# Nanobody substitutions against a bacterial ChrR-like cupin domain-containing protein

The target was a ChrR-like cupin domain-containing protein from bacteria.

Target sequence: MNEAIQRQTAEMPWRAFPDAPGVSYKTLRKHEGGGLSLLLRFAPGASYHPHRHPGGEEYFVLEGELDDLGRAWAKGSYLWHPPGSVHRPSSRAGAVVLVILPQAVELLAGGAGYDA

Starting nanobody, numbered sequentially along the chain: EVQLVESGGGVVQPGRSLRLSCAASGFTFSKWRMHWVRQAPGKGLEWIGWIDLLFIIKYNPSLKSLVTISRDDSTNTLYLQMNSLRAEDTAIYYCARSDPDKWRPYMDYWGKGTLVTVSS

Backbone model:
Amino acid sequence: MNEAIQRQTAEMPWRAFPDAPGVSYKTLRKHEGGGLSLLLRFAPGASYHPHRHPGGEEYFVLEGELDDLGRAWAKGSYLWHPPGSVHRPSSRAGAVVLVILPQAVELLAGGAGYDA
Amino acid sequence: EVQLVESGGGVVQPGRSLRLSCAASGFTFSKWRMHWVRQAPGKGLEWIGWIDLLFIIKYNPSLKSLVTISRDDSTNTLYLQMNSLRAEDTAIYYCARSDPDKWRPYMDYWGKGTLVTVSS
């Protein structure tokens, strides 16, 4: 029997993405089938790599503004990206975002790699 | 002791699909970046892609249309799905791990590989 998962996120440490300066995360839950729920933080001026969401993405802006889809999304914004969507989110002002991913995320450029 | 054991290789006809597995033990699989790499006869290593602990995937752009990488952290298993196989996909396929907290990936442990032969 699965039990409820509880997180007091203020007590969790932020972890950096080593290959995305200014972007950090807190993992809330790994889903069966390769999905993930997390908090994502952008320092002012930070961006993440261009990527595709085969299973789509939902997010809710908790603080600041997230630049996506050609505009800034302020605190309280909810967005759903359908399966197959491609984007490169950034934040001029800085942001904290709750992100729910039903499936793995595919990088289109950037990130750590093995260029042999 | 860290172990990575690939399986699922064999002889397959061109145009068919094949799913390889990599069983991991001796470490906390769910915290590591995992790679697939292949080596065709007489050639150098060719990196296929990685999947990290957050289910972020990066593919070799030249192979992206042919492969899908996934992982199952509940069974400590890494997968490679290959579709529309061609003779040039004949190779030994290896899984390997790297520390996701390092800026420059270094694959510090490799399996022994599984041979895939694509032949008509």

All structures and binding effects below were computed, and experiments would be needed to confirm them.

## 1. L53H

Binder L53, in CDR2, made a backbone hydrogen bond to target K30. With histidine in its place, predicted affinity increased, and the variant became the incumbent. H53 kept that bond and added one to target Y25, which leucine's side chain cannot form and which probably explained the gain.

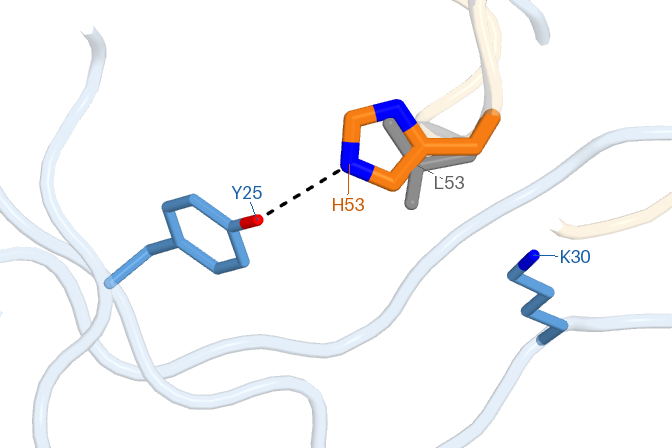
L53H beside target Y25 and K30, with the old side chain gray, the new one orange and target residues blue. Throughout, dashed lines are the polar contacts of just the one model drawn; only those that persist from model to model count as bonds in the text.

## 2. H53E and P105Y

Binder H53 bonded to target Y25 and K30, while P105 in CDR3 lay against target A112, G113 and Y114. The predicted effect of replacing both was strongly negative. No reliable binding pose emerged, and the new charge could not be separated from the added bulk as a cause.

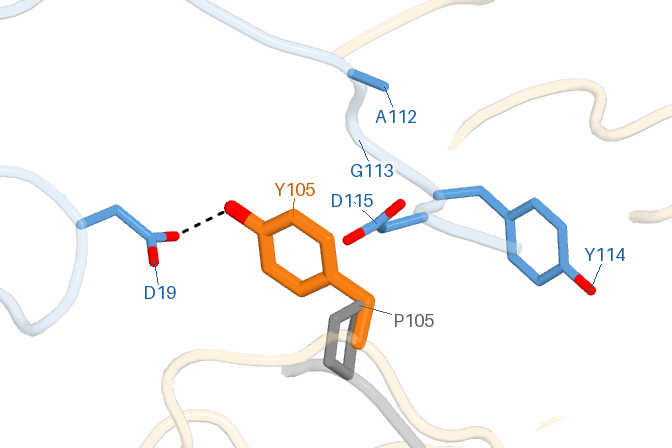
P105Y with target D19 and A112 to D115.

## 3. L54T and W103L

L54 in CDR2 sat among target F17, Y25 and L36, and W103 in CDR3 rested on target P18 and D19. The double substitution ranked far worse than the incumbent and could not be placed confidently. A polar threonine may have suited the hydrophobic patch poorly, although losing the tryptophan ring could also have mattered.

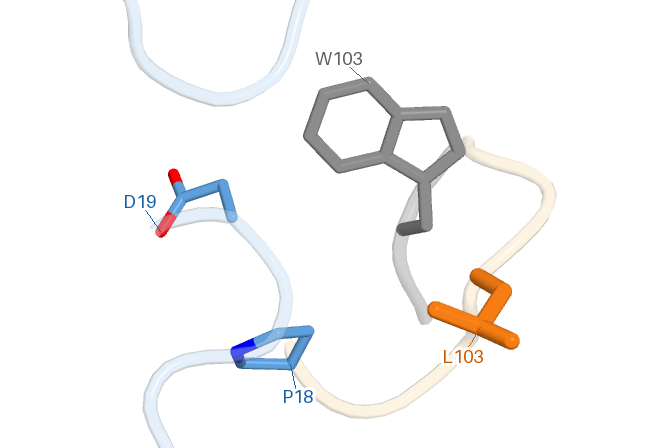
W103L laid onto the earlier design's pose, with target P18 and D19.

## 4. R33Y and L54V

R33 in CDR1 only grazed target A112, whereas binder L54 occupied the target's F17, Y25 and L36 patch. Predicted affinity decreased sharply, leaving the pose uncertain. Valine is hydrophobic but may have been too short for the patch; a contribution from R33Y was not excluded.

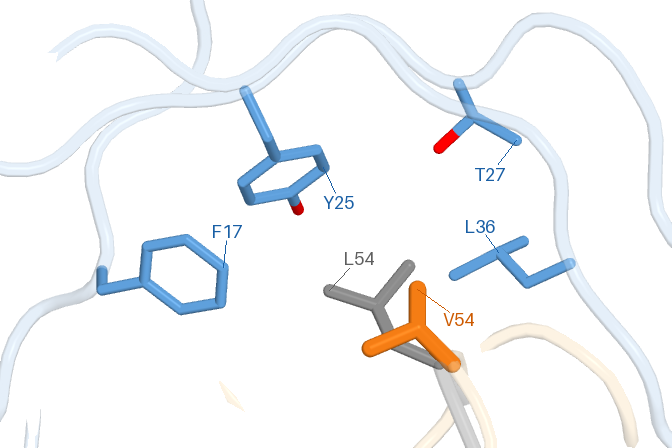
L54V laid onto the earlier design's pose, with target F17, Y25, T27 and L36.

## 5. K58W

K58 in CDR2 hydrogen-bonded to the backbone of target G110, G111 and A112. Tryptophan was predicted to diminish binding greatly, and no dependable complex resulted. In this incumbent, the large ring apparently did not compensate for lysine's bonds.

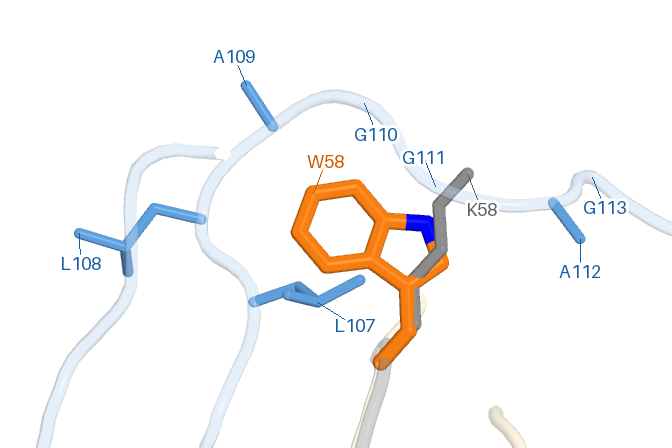
K58W laid onto the earlier design's pose, with target L107 to G113.

## 6. Y59K and R104P

Y59 in CDR2 lay against target E106, and R104 in CDR3 brushed target D115. Together the substitutions were predicted to boost binding, and both were carried forward. K59 formed a salt bridge with E106, and P104 settled against D115. Binder W47 gained contact with target A112 and G113, while binder W50 moved its hydrogen bond from the backbone of target A112 to that of Y114. Charge pairing plausibly helped, but neither substitution was tested alone.

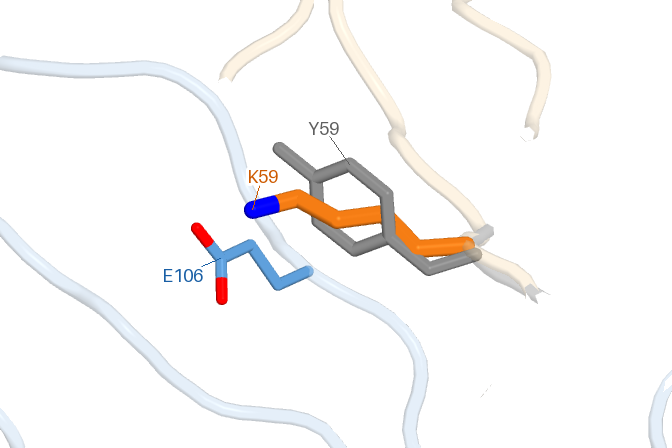
Y59K with target E106.

## 7. W103T and P105F

Binder W103 touched target P18, D19 and D115, and binder P105 met target Y114 and D115. This pair ranked worse. T103 retained only P18, while F105 lay along target A112 to Y114. The new phenyl ring may not have made up for the surface lost with tryptophan.

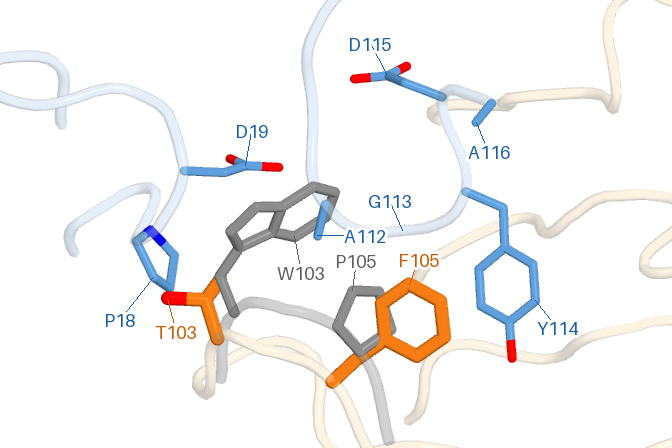
W103T and P105F with target P18, D19 and A112 to A116.

## 8. L54F and K59Y

Binder L54 contacted target F17, Y25 and L36, and binder K59 paired with target E106. The predicted effect was strongly negative, with no trustworthy pose. Because earlier designs had accommodated Y59, crowding by F54 seemed the likelier cause, perhaps compounded by removal of the salt bridge.

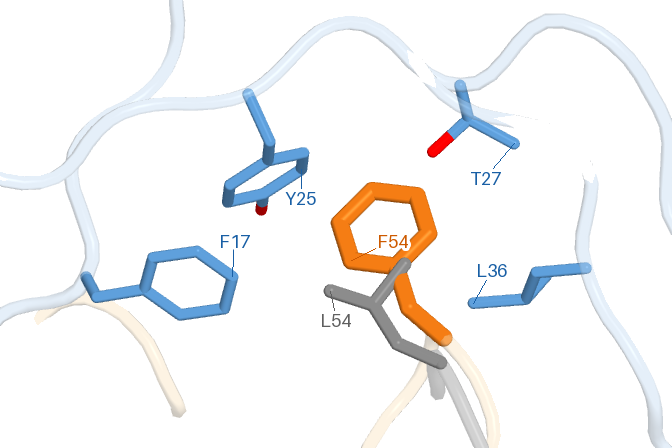
L54F with target F17, Y25, T27 and L36.

## 9. F55M

F55 in CDR2 touched target K30, G34 and A104, and its backbone bonded to that of target V105. Predicted affinity decreased with methionine. M55 kept all but the K30 contact, and binder K58 lost a hydrogen bond to the backbone of target A116. Either loss could have mattered in this background.

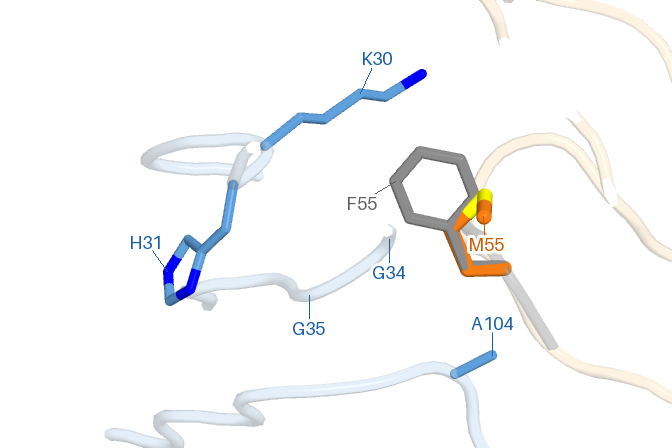
F55M with target K30, H31, G34, G35 and A104.

## 10. K58W and Y106D

Binder K58 now lay against target L107 and A109 and bonded to the backbone of target G113 and A116. Y106 in CDR3 had no persistent target contact. The combination ranked better and became the incumbent.

W58 covered target L107, G111 and A112, and binder W50 and W103 both gained contact with G111. D106 likewise found no lasting partner. Broad rings can lie close to glycine-rich backbone, which may have helped. However, K58W had ranked far worse in step 5, so its effect apparently depended on Y106D, the step 6 substitutions, or both. The contacts did not reveal which.

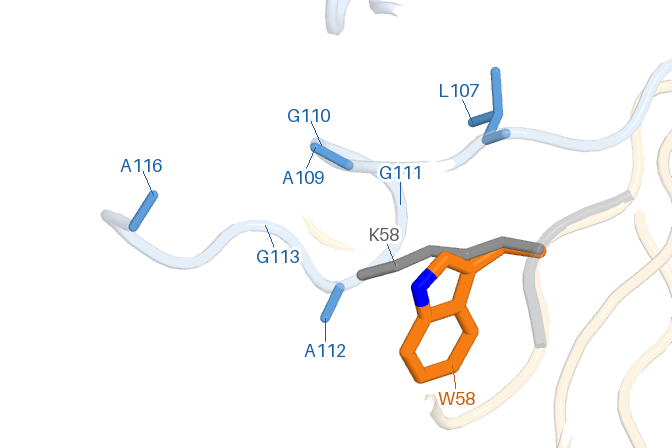
K58W with target L107, A109 to G113 and A116.

## 11. H53E

Binder H53, still bonded to target Y25 and K30, was this time changed alone. Glutamate was predicted to diminish binding severely, and the pose became unreliable. Despite the nearby lysine, the site seemed to prefer an uncharged side chain. This substitution might therefore have sufficed for the loss in step 2.

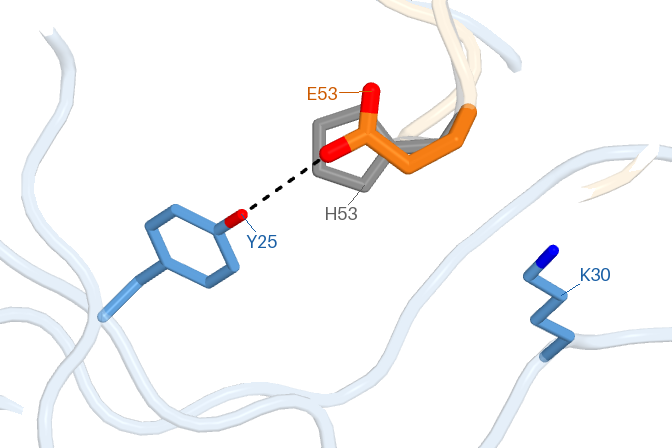
H53E with target Y25 and K30.

## 12. S30A

S30 in CDR1 made a backbone hydrogen bond to target K30. Alanine left predicted affinity essentially unchanged, and the incumbent was retained. The bond persisted, presumably because it did not need serine's hydroxyl.

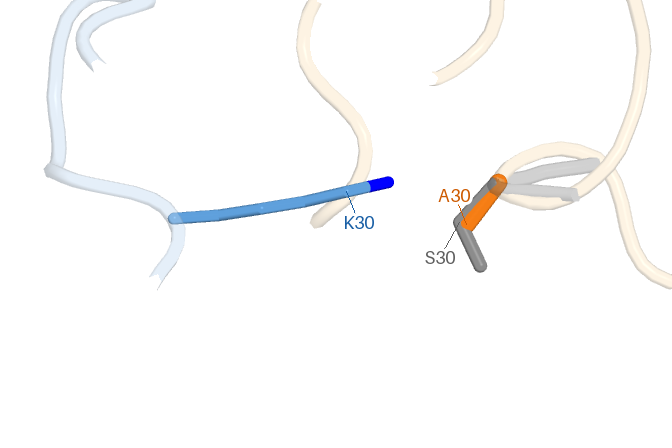
S30A with target K30.

## 13. H53I

Isoleucine replaced binder H53, the partner of target Y25 and K30. The variant ranked far worse and had no well-defined pose. Losing the Y25 bond was an incomplete explanation, since the original leucine also lacked it. Isoleucine's branching next to the backbone may have fitted poorly.

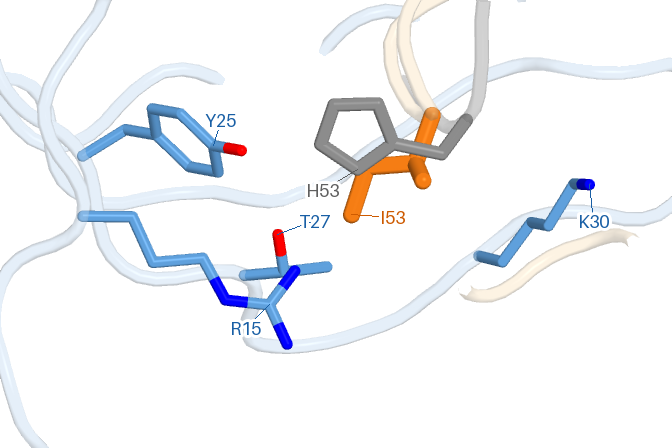
H53I with target R15, Y25, T27 and K30.

## 14. F55T and W103Y

Binder F55 rested on target K30, G34, G35 and A104, while binder W103 spanned target P18, D19 and G111 to G113. The predicted effect was negative. T55 gained a hydrogen bond to the G34 backbone but lost K30 and G35, and Y103 lost G111 and G113. Reduced coverage at either position may have outweighed the new bond.

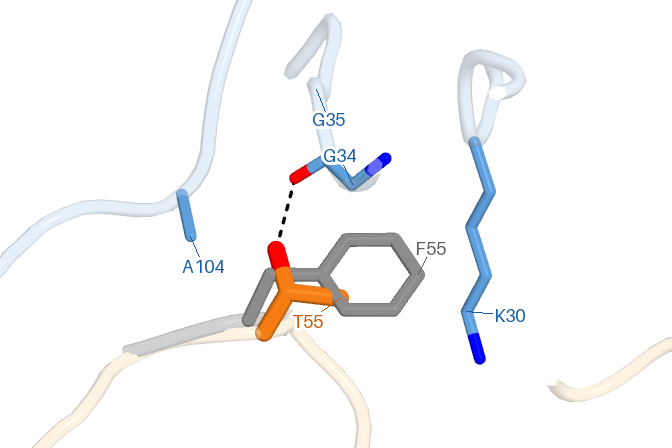
F55T with target K30, G34, G35 and A104.

## 15. W103P

Binder W103 bridged two target loops, at P18 and D19 and at G111 to G113. With proline, predicted affinity decreased. P103 only just reached P18, suggesting that the bridge needed a large side chain. New contacts from binder P105 and M107 to target Y114 evidently did not compensate.

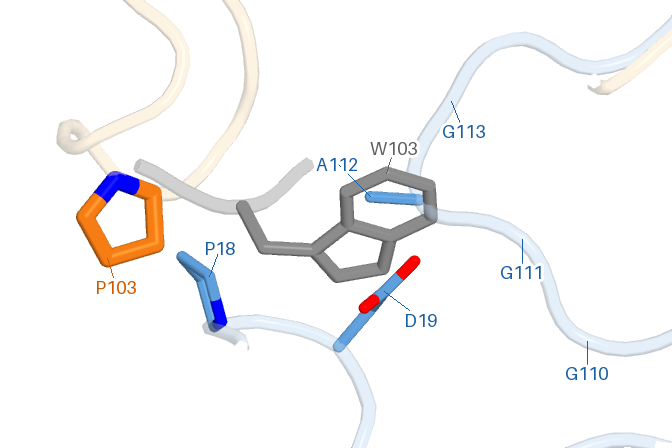
W103P with target P18, D19 and G110 to G113.

## 16. F55M

Methionine was tried again at binder F55, which now touched target K30, G34, G35 and A104. The predicted effect was about neutral, and the incumbent stayed. M55 lost K30 and G35 but kept the backbone bond to target V105. New contacts, from binder L45 to target Y114 and from binder W50 and P105 to target A112, may explain the difference from step 9.

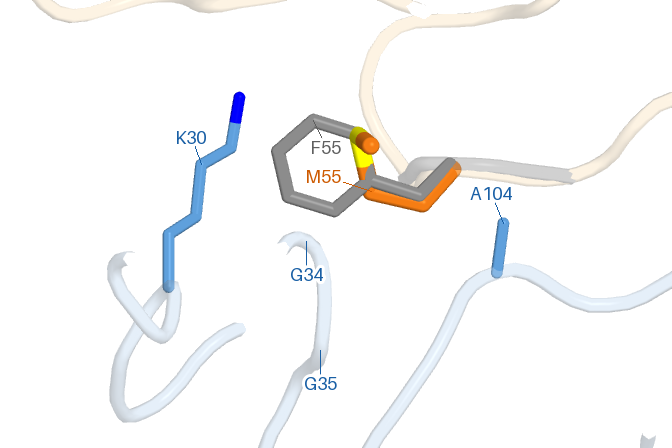
F55M with target K30, G34, G35 and A104.

## 17. F55V and W58S

Binder F55 contacted target K30, G34, G35 and A104, and binder W58 covered target L107, G111 and A112. Shrinking both was predicted to diminish binding. V55 no longer reached K30 or G35, and S58 kept only L107. Lost packing was the likely cause, though its division between the positions was unresolved.

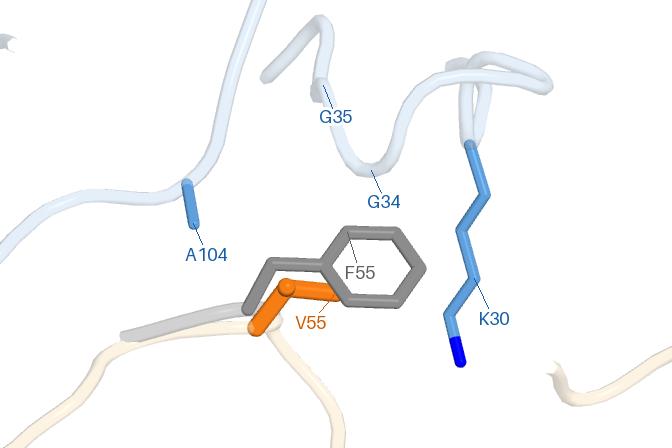
F55V with target K30, G34, G35 and A104.

## Final design and target preferences

The step 10 incumbent was the best overall and ranked far better than the start. It carried L53H, K58W, Y59K, R104P and Y106D, and its interface was predicted with confidence.

Final sequence: EVQLVESGGGVVQPGRSLRLSCAASGFTFSKWRMHWVRQAPGKGLEWIGWIDHLFIIWKNPSLKSLVTISRDDSTNTLYLQMNSLRAEDTAIYYCARSDPDKWPPDMDYWGKGTLVTVSS

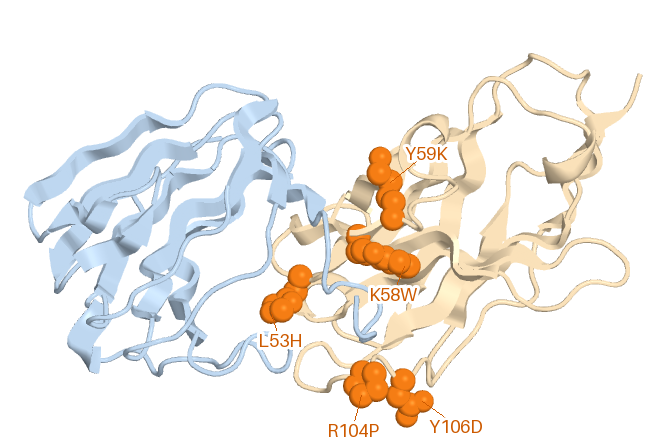
The final complex, with the target pale blue, the binder pale orange and side chains that differ from the start as orange spheres.

The predictions favored an interface built on CDR2, with the backbones of binder F55 and I57 paired to the target strand at V105 and L107. Around this, they favored a hydrogen-bonding histidine at binder position 53 and leucine at 54 against target F17, Y25 and L36. Phenylalanine suited position 55, where methionine matched it in only one background. Tryptophan at 103 linked two target loops, whereas tryptophan at 58 was favored only alongside binder K59, P104 and D106. Binder D73 and D101 formed modelled salt bridges with target K30 and R15, respectively, but were never varied.

The predictions disfavored glutamate or isoleucine at binder position 53 and proline at 103. Other smaller residues at 103, threonine or valine at 55, and every replacement of L54 also ranked worse, although each was tested only alongside a second substitution.